# Fitting a minibinder to an anti-sigma factor antagonist

This site on an anti-sigma factor antagonist from an unclassified Pseudanabaena poses a mixed chemical problem. Its helices expose leucine, valine and methionine among several arginines and a lysine, so a partner has to cover greasy surface while accommodating flexible positive charges.

Target sequence: MSSTIVRELKLSGIFDLNCSSSIDRAATAAIKDGIATLLINMRDVTFMDSRGLRVLVCLLRTLKPHGIGVAVCSLSPQVKVLFEITSMHRLFEIYDRSDGLALDDDAVTSIQLSAA

Starting minibinder, 93 residues: PPSSMLFFAPVEDEDGNTLWLIIDIEAEDGELEVDRDVVLIVGDDQEFFEPALFDEDATEEEIAEGFPGLSRDNARLVLEAMRAAIREFRAAQ

In silico complex, binder last:
């Protein structure tokens, strides 16, 4: 696979266990479209709990056999703390912002998760 | 008191590789269930295992059988992490 395509997934709301179906659908689309990297933009994620983190880890597991990388960006301070105490900062590629990635408008998908 | 808890247990093997363990402990009618996804990072390629369920009295051999390809030394580390998580869960009850 020589794909260089980066797809940005903009999430908003609460990232908890209830997000699993939305994340699974995004993973299925990424596999079908043969992208190289799924960039998870968390800027508008207002809260994340440990079961939401498990959903994110399962996403990484689902996409790896298909050669699709997963990166995260724009973590809020609360989410950064969760990543640090669980050592997930060592597992995920983490960027401060999505700026500088060569994305066009068709490469961005927005998903409203749970409302607070 | 919580009827379930999720534990993230990063452990290091003797070679310095990190095993990320996700250990999901649930209690139903006083019975414990342990459900876990094991994320194992070895070098540049991450090796992911299918999730497995274990009783609280699982043996090292049962752990090794539940994760085909996991070394016996790493199966022991998983067992130790699981038992620590169960102790922590019970202390929180």
């Amino acid at each position: 696979m020589s794909s260089t395509i980066v797809r940005e997934l903009k999430l908003s709301g609460i990232f908890d266990l209830n997000c699993s179906s939305s994340i699974d659908r995004a993973a299925t689309a990424a596999i079908k479209d043969g992208i190289a990297t799924l960039l998870i933009n968390m800027r508008d994620v207002t809260f994340m709990d440990s079961r939401g983190l498990r959903v994110l880890v399962c996403l990484l597991r689902t996409l790896k056999p298909h050669g699709i990388g997963v990166a995260v960006c724009s973590l809020s301070p609360q989410v950064k703390v969760l990543f640090e105490i669980t050592s997930m900062h060592r597992l995920f590629e983490i960027y401060d912002r999505s700026d500088g990635l060569a994305l066009d408008d068709d490469a961005v998908t927005s998903i409203q998760l749970s409302a607070a | 008191p919580p009827s379930s808890m999720l534990f993230f247990a990063p452990v290091e093997d003797e070679d310095g590789n990190t095993l990320w363990l996700i250990i999901d402990i649930e209690a139903e009618d006083g019975e414990l269930e342990v459900d876990r996804d094991v994320v194992l990072i070895v070098g540049d390629d991450q090796e992911f295992f299918e999730p497995a369920l274990f009783d609280e009295d699982a043996t090292e051999e049962e752990i090794a059988e539940g994760f085909p390809g996991l070394s016996r030394d790493n199966a022991r580390l998983v067992l130790e992490a699981m038992r620590a998580a169960i102790r922590e869960f019970r202390a929180a009850q």

All structures and binding effects here are inferred by computation, not observed in experiments.

The binder meets the site with four strands and a loop. Each mutant is made from the best design so far and compared with it, and substitutions are kept only where stated.

## 1. Phe8 to Leu

Phe8, on the binder's first strand, rests against target Ser50, Leu53, Thr86 and Met88. With leucine there, the mutant underperforms in silico. No reliable pose emerges, but a smaller side chain plausibly cannot span this patch.

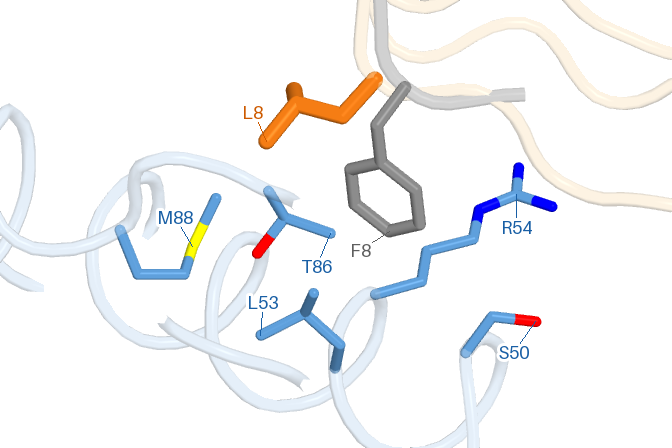
Phe8 (gray) to Leu (orange), with target Ser50, Leu53, Arg54, Thr86 and Met88 in blue. Here and below, any dashes link polar atoms that lie close in one sampled model; the text goes by what most predictions agree on, which may be fewer bonds.

## 2. Trp20 to Leu

Leucine replaces the second strand's Trp20, which lies against target Ser87, Met88 and Arg90. Predicted binding is improved, and Leu20 is kept. It contacts target Met88 and Leu91, while binder Thr18 settles against Arg90. Leucine may fit this nonpolar patch more comfortably than the bulky indole.

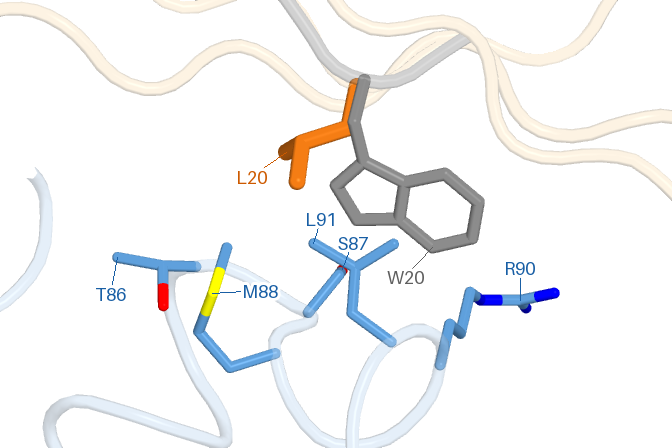
Trp20 to Leu, beside target Ser87, Met88, Arg90 and Leu91.

## 3. Asp24 to Gln, Val42 to Phe

Asp24, on the second strand, forms salt bridges with target Arg51 and Arg54; Val42, on the third, has no lasting target contact. Changing them to glutamine and phenylalanine greatly reduces predicted binding and leaves the pose uncertain. The lost charge is the natural suspect, although Phe42 could contribute.

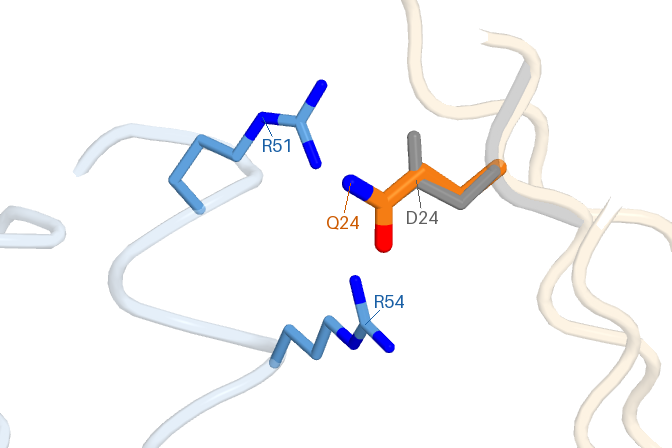
Asp24 to Gln, overlaid on the earlier design's pose, with target Arg51 and Arg54.

## 4. Asp35 to Glu

Glutamate lengthens Asp35, a third-strand residue with no consistent target partner. Predicted binding is essentially unchanged, so aspartate stays. Glu35 does reach target Arg54, but binder Asp24 and Asp37 already pair with that arginine, and another salt bridge may add little.

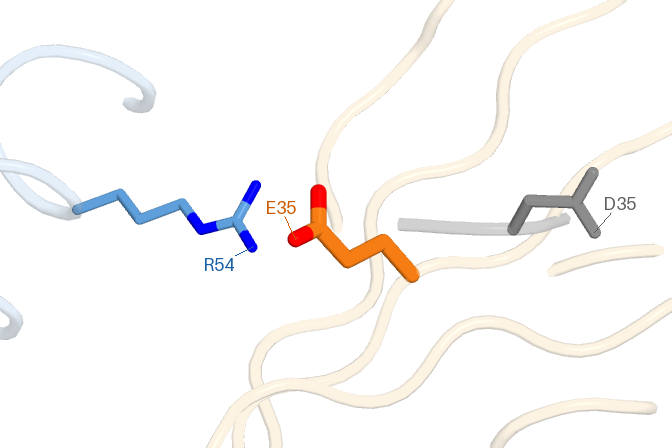
Asp35 to Glu near target Arg54, with the old binder overlaid on the new pose.

## 5. Glu12 to Lys, Asp24 to Thr

First-strand Glu12, which grazes target Arg90, becomes lysine, while threonine replaces Asp24, the partner of target Arg51 and Arg54. This mutant underperforms badly in silico and cannot be placed reliably. Both substitutions make the binder less negative, which probably suits this basic surface poorly.

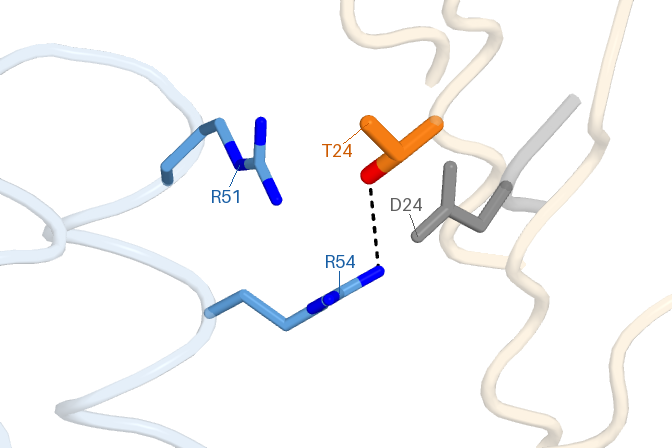
Asp24 to Thr, with target Arg51 and Arg54.

## 6. Asp45 to Glu, Gln46 to Asp

On the fourth strand, Asp45 brushes target Lys64. Gln46 makes backbone-mediated hydrogen bonds with target Lys64, Arg90 and Leu91, and leans on Leu91. With glutamate and aspartate in their places, predicted binding is sharply reduced. There is no dependable pose to inspect, but a short, charged Asp46 may be a poor neighbour for that leucine.

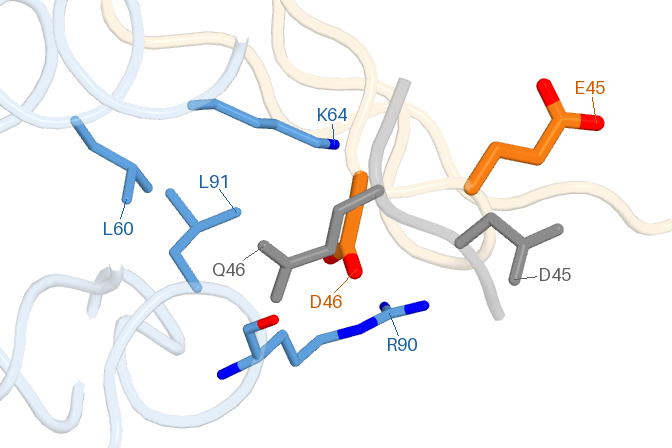
Gln46 to Asp and Asp45 to Glu, with target Leu60, Lys64, Arg90 and Leu91.

## 7. Leu6 to Ala

First-strand Leu6 lies across target Ser50, Arg51 and Arg54. Trimming it to alanine reduces predicted binding. Ala6 still touches the first two and makes a backbone hydrogen bond to Ser50, but misses Arg54. Leucine's reach probably helps cover the arginines' aliphatic stems.

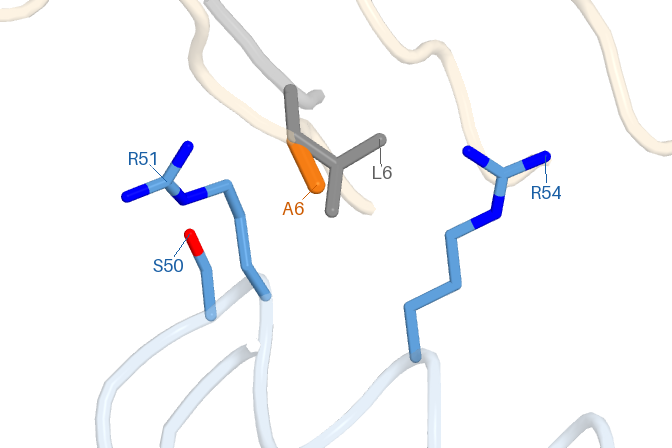
Leu6 to Ala, with target Ser50, Arg51 and Arg54.

## 8. Glu50 to Tyr, Pro51 to Glu

In the binder's loop, tyrosine replaces Glu50, which has no steady partner in the current model, and glutamate replaces Pro51, which rests on target Arg61. The pair underperforms in silico.

Glu51 forms salt bridges with target Arg54 and Arg61, and binder Glu47 and Phe49 gain contacts, but binder Gln46 loses its hold on target Lys64 and Leu91. The fourth strand seems to shift, perhaps costing more than the new bridges repay.

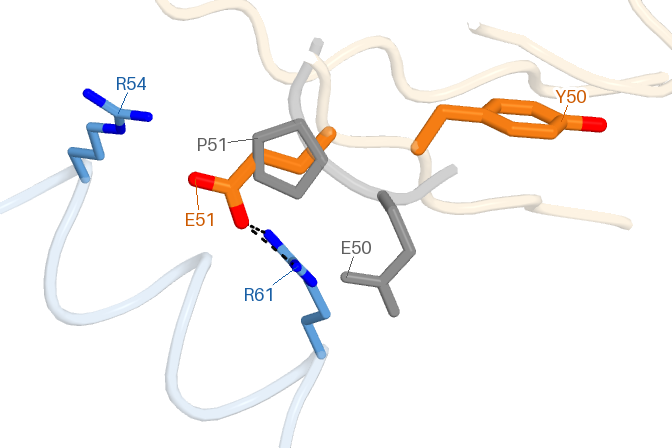
Pro51 to Glu and Glu50 to Tyr, with target Arg54 and Arg61.

## 9. Pro10 to Glu, Asp35 to Glu

First-strand Pro10 touches target Ser87, while Asp35 lacks a regular partner. With both changed to glutamate, the mutant outperforms the best design so far in silico, and both are carried forward.

Glu10 keeps the Ser87 contact, adds a hydrogen bond to it and forms a salt bridge with target Arg90. Glu35 again pairs with target Arg54. Since Glu35 alone makes little difference, Glu10 probably supplies the gain.

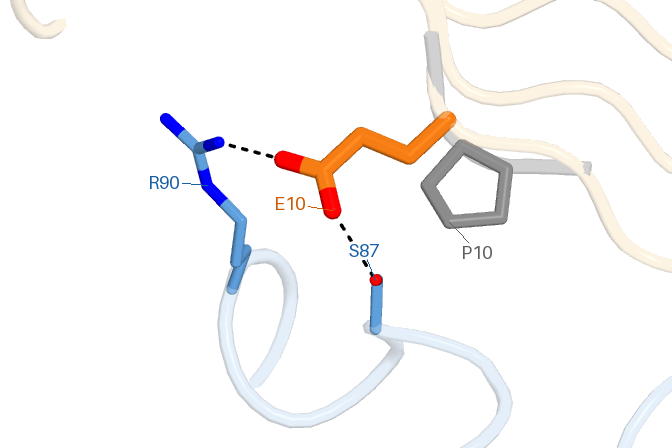
Pro10 to Glu, with target Ser87 and Arg90.

## 10. Glu10 to Tyr

Tyrosine takes the place of Glu10, the partner of target Ser87 and Arg90. Predicted binding is reduced. Tyr10 lies against target Thr86 and Ser87 and hydrogen-bonds to the Thr86 backbone, while binder Gln46 gains a bond to the Arg90 backbone. These apparently do not make up for the lost salt bridge.

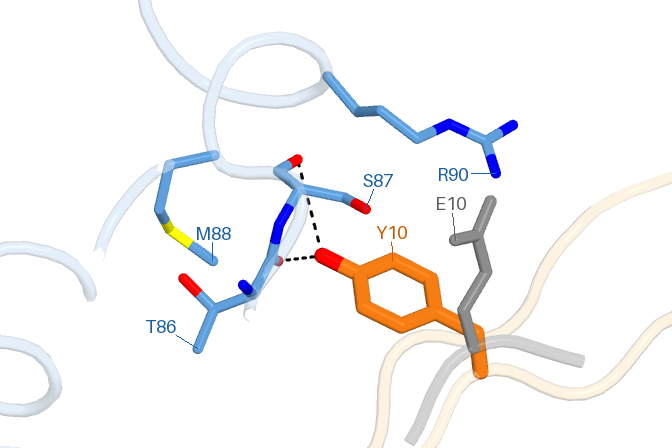
Glu10 to Tyr, with target Thr86, Ser87, Met88 and Arg90.

## 11. Phe8 to Trp

Phe8, seated among target Ser50, Leu53, Thr86 and Met88, grows to tryptophan. In silico, the mutant underperforms. The indole reaches target Arg54 and Val57 but leaves Ser50, and binder Glu10 loses its packing against Ser87. With leucine also disfavored, this spot appears sized for phenylalanine.

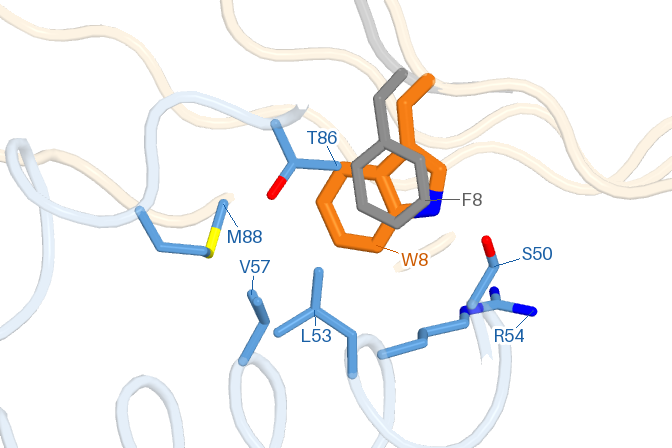
Phe8 to Trp, with target Ser50, Leu53, Arg54, Val57, Thr86 and Met88.

## 12. Glu10 to Gln, Glu50 to Val

Glu10 pairs with target Arg90, and in the current model the loop's Glu50 pairs with target Arg61. Substituting glutamine and valine strongly reduces predicted binding, and no convincing pose is found. Removing both salt bridges is the likely cause, though their shares cannot be separated.

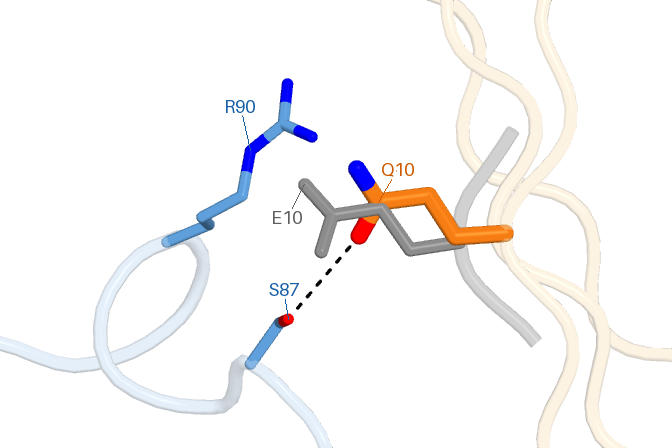
Glu10 to Gln, with target Ser87 and Arg90.

## 13. Leu20 to Phe, Arg36 to Ile

Leu20, against target Met88 and Leu91, becomes phenylalanine; third-strand Arg36, without a stable target contact, becomes isoleucine. Predicted binding is improved, making this the best design so far.

Phe20 extends the contact to target Thr86 and Ser87, and binder Ile41 and Gln46 gain contacts with target Arg90. The ring's broader coverage is a plausible explanation, although Ile36, still not engaging the target, could help indirectly.

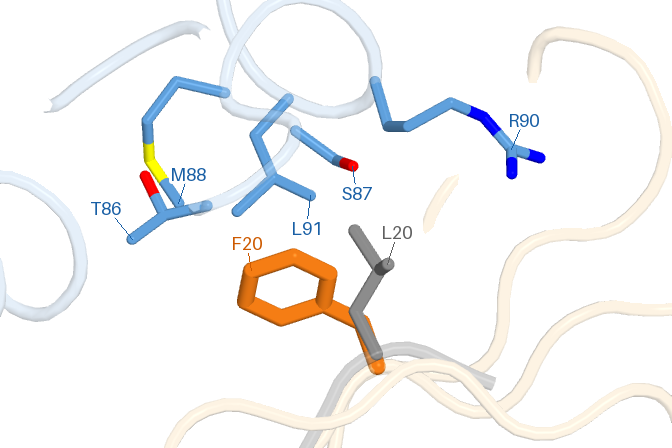
Leu20 to Phe, with target Thr86, Ser87, Met88, Arg90 and Leu91.

## 14. Phe20 to His

Phe20 covers target Thr86, Ser87, Met88 and Leu91. The histidine mutant underperforms in silico. His20 hydrogen-bonds to the Thr86 backbone but packs only against Leu91, suggesting that nonpolar coverage matters more here than an added polar bond.

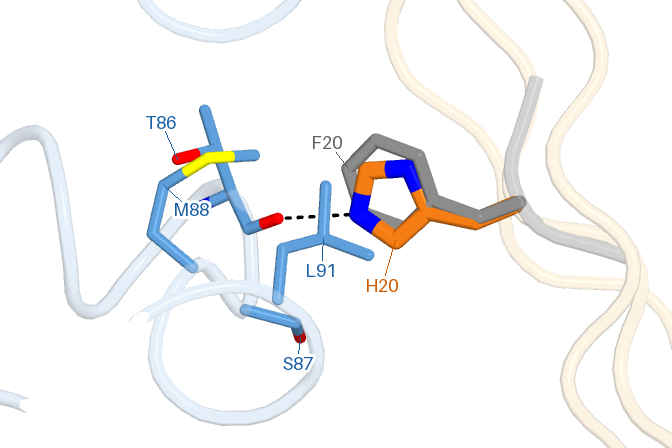
Phe20 to His, with target Thr86, Ser87, Met88 and Leu91.

## 15. Glu10 to Pro, Phe20 to Pro

Prolines replace Glu10, bonded to target Ser87 and Arg90, and Phe20, on the patch around target Met88. Predicted binding is reduced by a wide margin.

Pro10 touches Ser87 without any salt bridge, Pro20 only skims Met88 and Leu91, and binder Ile41 and Gln46 pick up contacts with Leu91. Lost charge and packing probably both matter, and proline may also distort the second strand.

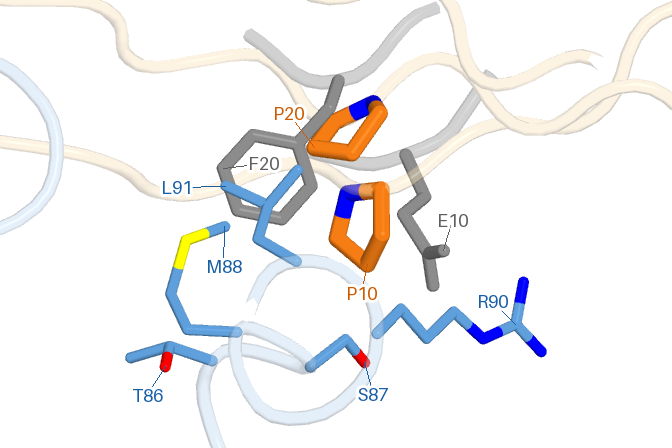
Phe20 to Pro and Glu10 to Pro, with target Ser87, Met88, Arg90 and Leu91.

## 16. Met5 to Ala

First-strand Met5 has only glancing contact with target Arg51. Shortening it to alanine leaves predicted binding about the same, and methionine stays. Ala5 is equally peripheral, so this side chain seems to contribute little to the interface.

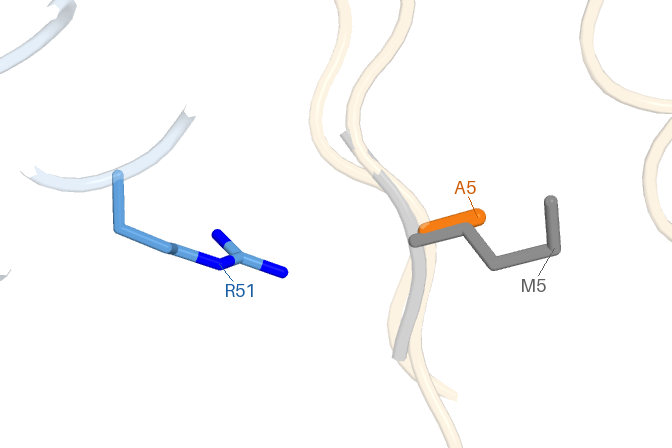
Met5 to Ala, with target Arg51.

## 17. Ile22 to Gln, Ile41 to Asp

Second-strand Ile22 sits against target Arg54 and Val57, and third-strand Ile41 against target Arg90. With glutamine and aspartate there, the mutant underperforms in silico.

Gln22 retains only Val57, and Asp41 hardly reaches Arg90 despite their opposite charges. Binder Thr18 loses its packing on Arg90, and binder Gln46 its hydrogen bonds to Lys64 and Arg90. Looser packing from either substitution could explain the result.

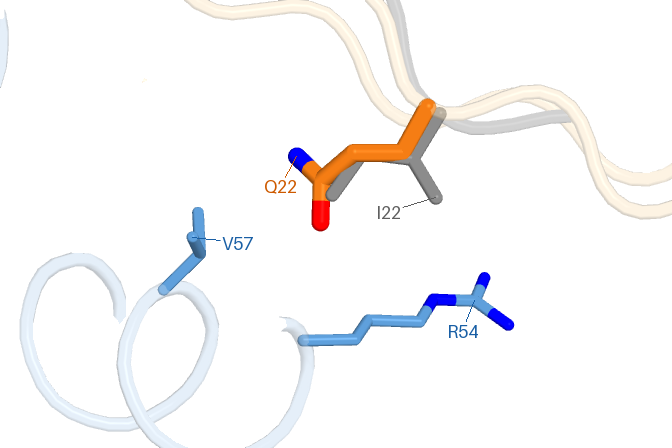
Ile22 to Gln, with target Arg54 and Val57.

## 18. Ile41 to Lys, Gln46 to Leu

Lysine replaces Ile41, which contacts target Arg90, and leucine replaces Gln46, which makes backbone-mediated hydrogen bonds with target Lys64 and Arg90. This mutant outperforms the best design so far in silico, and both substitutions are kept.

Leu46 rests on target Leu91, Lys41 merely grazes Arg90, and binder Phe20 takes over from Thr18 in packing against that arginine. Leucine against leucine may be the benefit, but neither substitution is tested alone.

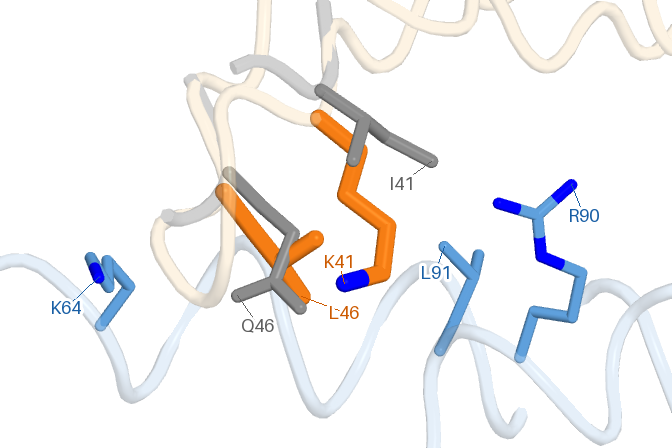
Gln46 to Leu and Ile41 to Lys, with target Lys64, Arg90 and Leu91.

## The resulting design

The best design overall is mutant 18: PPSSMLFFAEVEDEDGNTLFLIIDIEAEDGELEVEIDVVLKVGDDLEFFEPALFDEDATEEEIAEGFPGLSRDNARLVLEAMRAAIREFRAAQ

It carries Pro10 to Glu, Trp20 to Phe, Asp35 to Glu, Arg36 to Ile, Ile41 to Lys and Gln46 to Leu. It far outperforms the starting design in silico, and its interface is modelled with confidence.

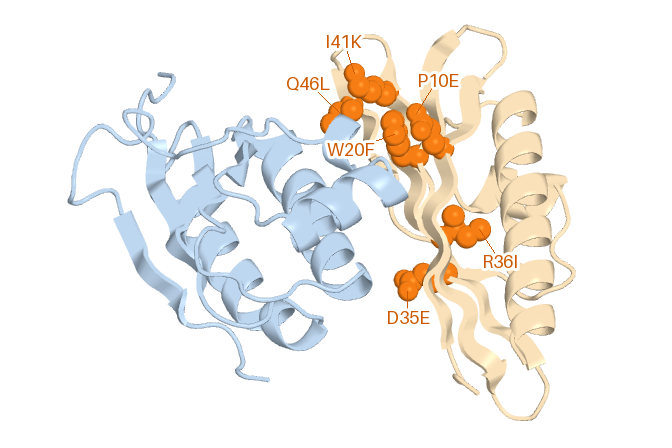
The final complex, with the target pale blue, the binder pale orange and side chains that differ from the start as orange spheres.

## What this target wants from a binder

The predictions favor a nonpolar centre of well-matched side chains. On the binder, that means phenylalanine at position 8 against target Leu53 and Met88, and phenylalanine or leucine at 20 against target Met88 and Leu91. Binder Leu6 and Ile22 cover the area around target Arg54, while Leu46 meets target Leu91. Binder Phe48 lies on target Leu60, Arg61 and Lys64, though its importance is untested.

Around this centre, the models favor acids facing the target's arginines: Glu10 for Arg90, Asp24 for Arg51 and Arg54, and possibly Glu50 for Arg61. The evidence for Asp24 and Glu50 comes only from double substitutions, and an extra acid near Arg54 adds little by itself.

The predictions argue against neutralizing those principal acids, resizing Phe8, shortening Leu6, or making the central packing residues polar. Proline at 20 and aspartate at 46 are also suspect. A new hydrogen bond or salt bridge is not expected to help much when it displaces good packing.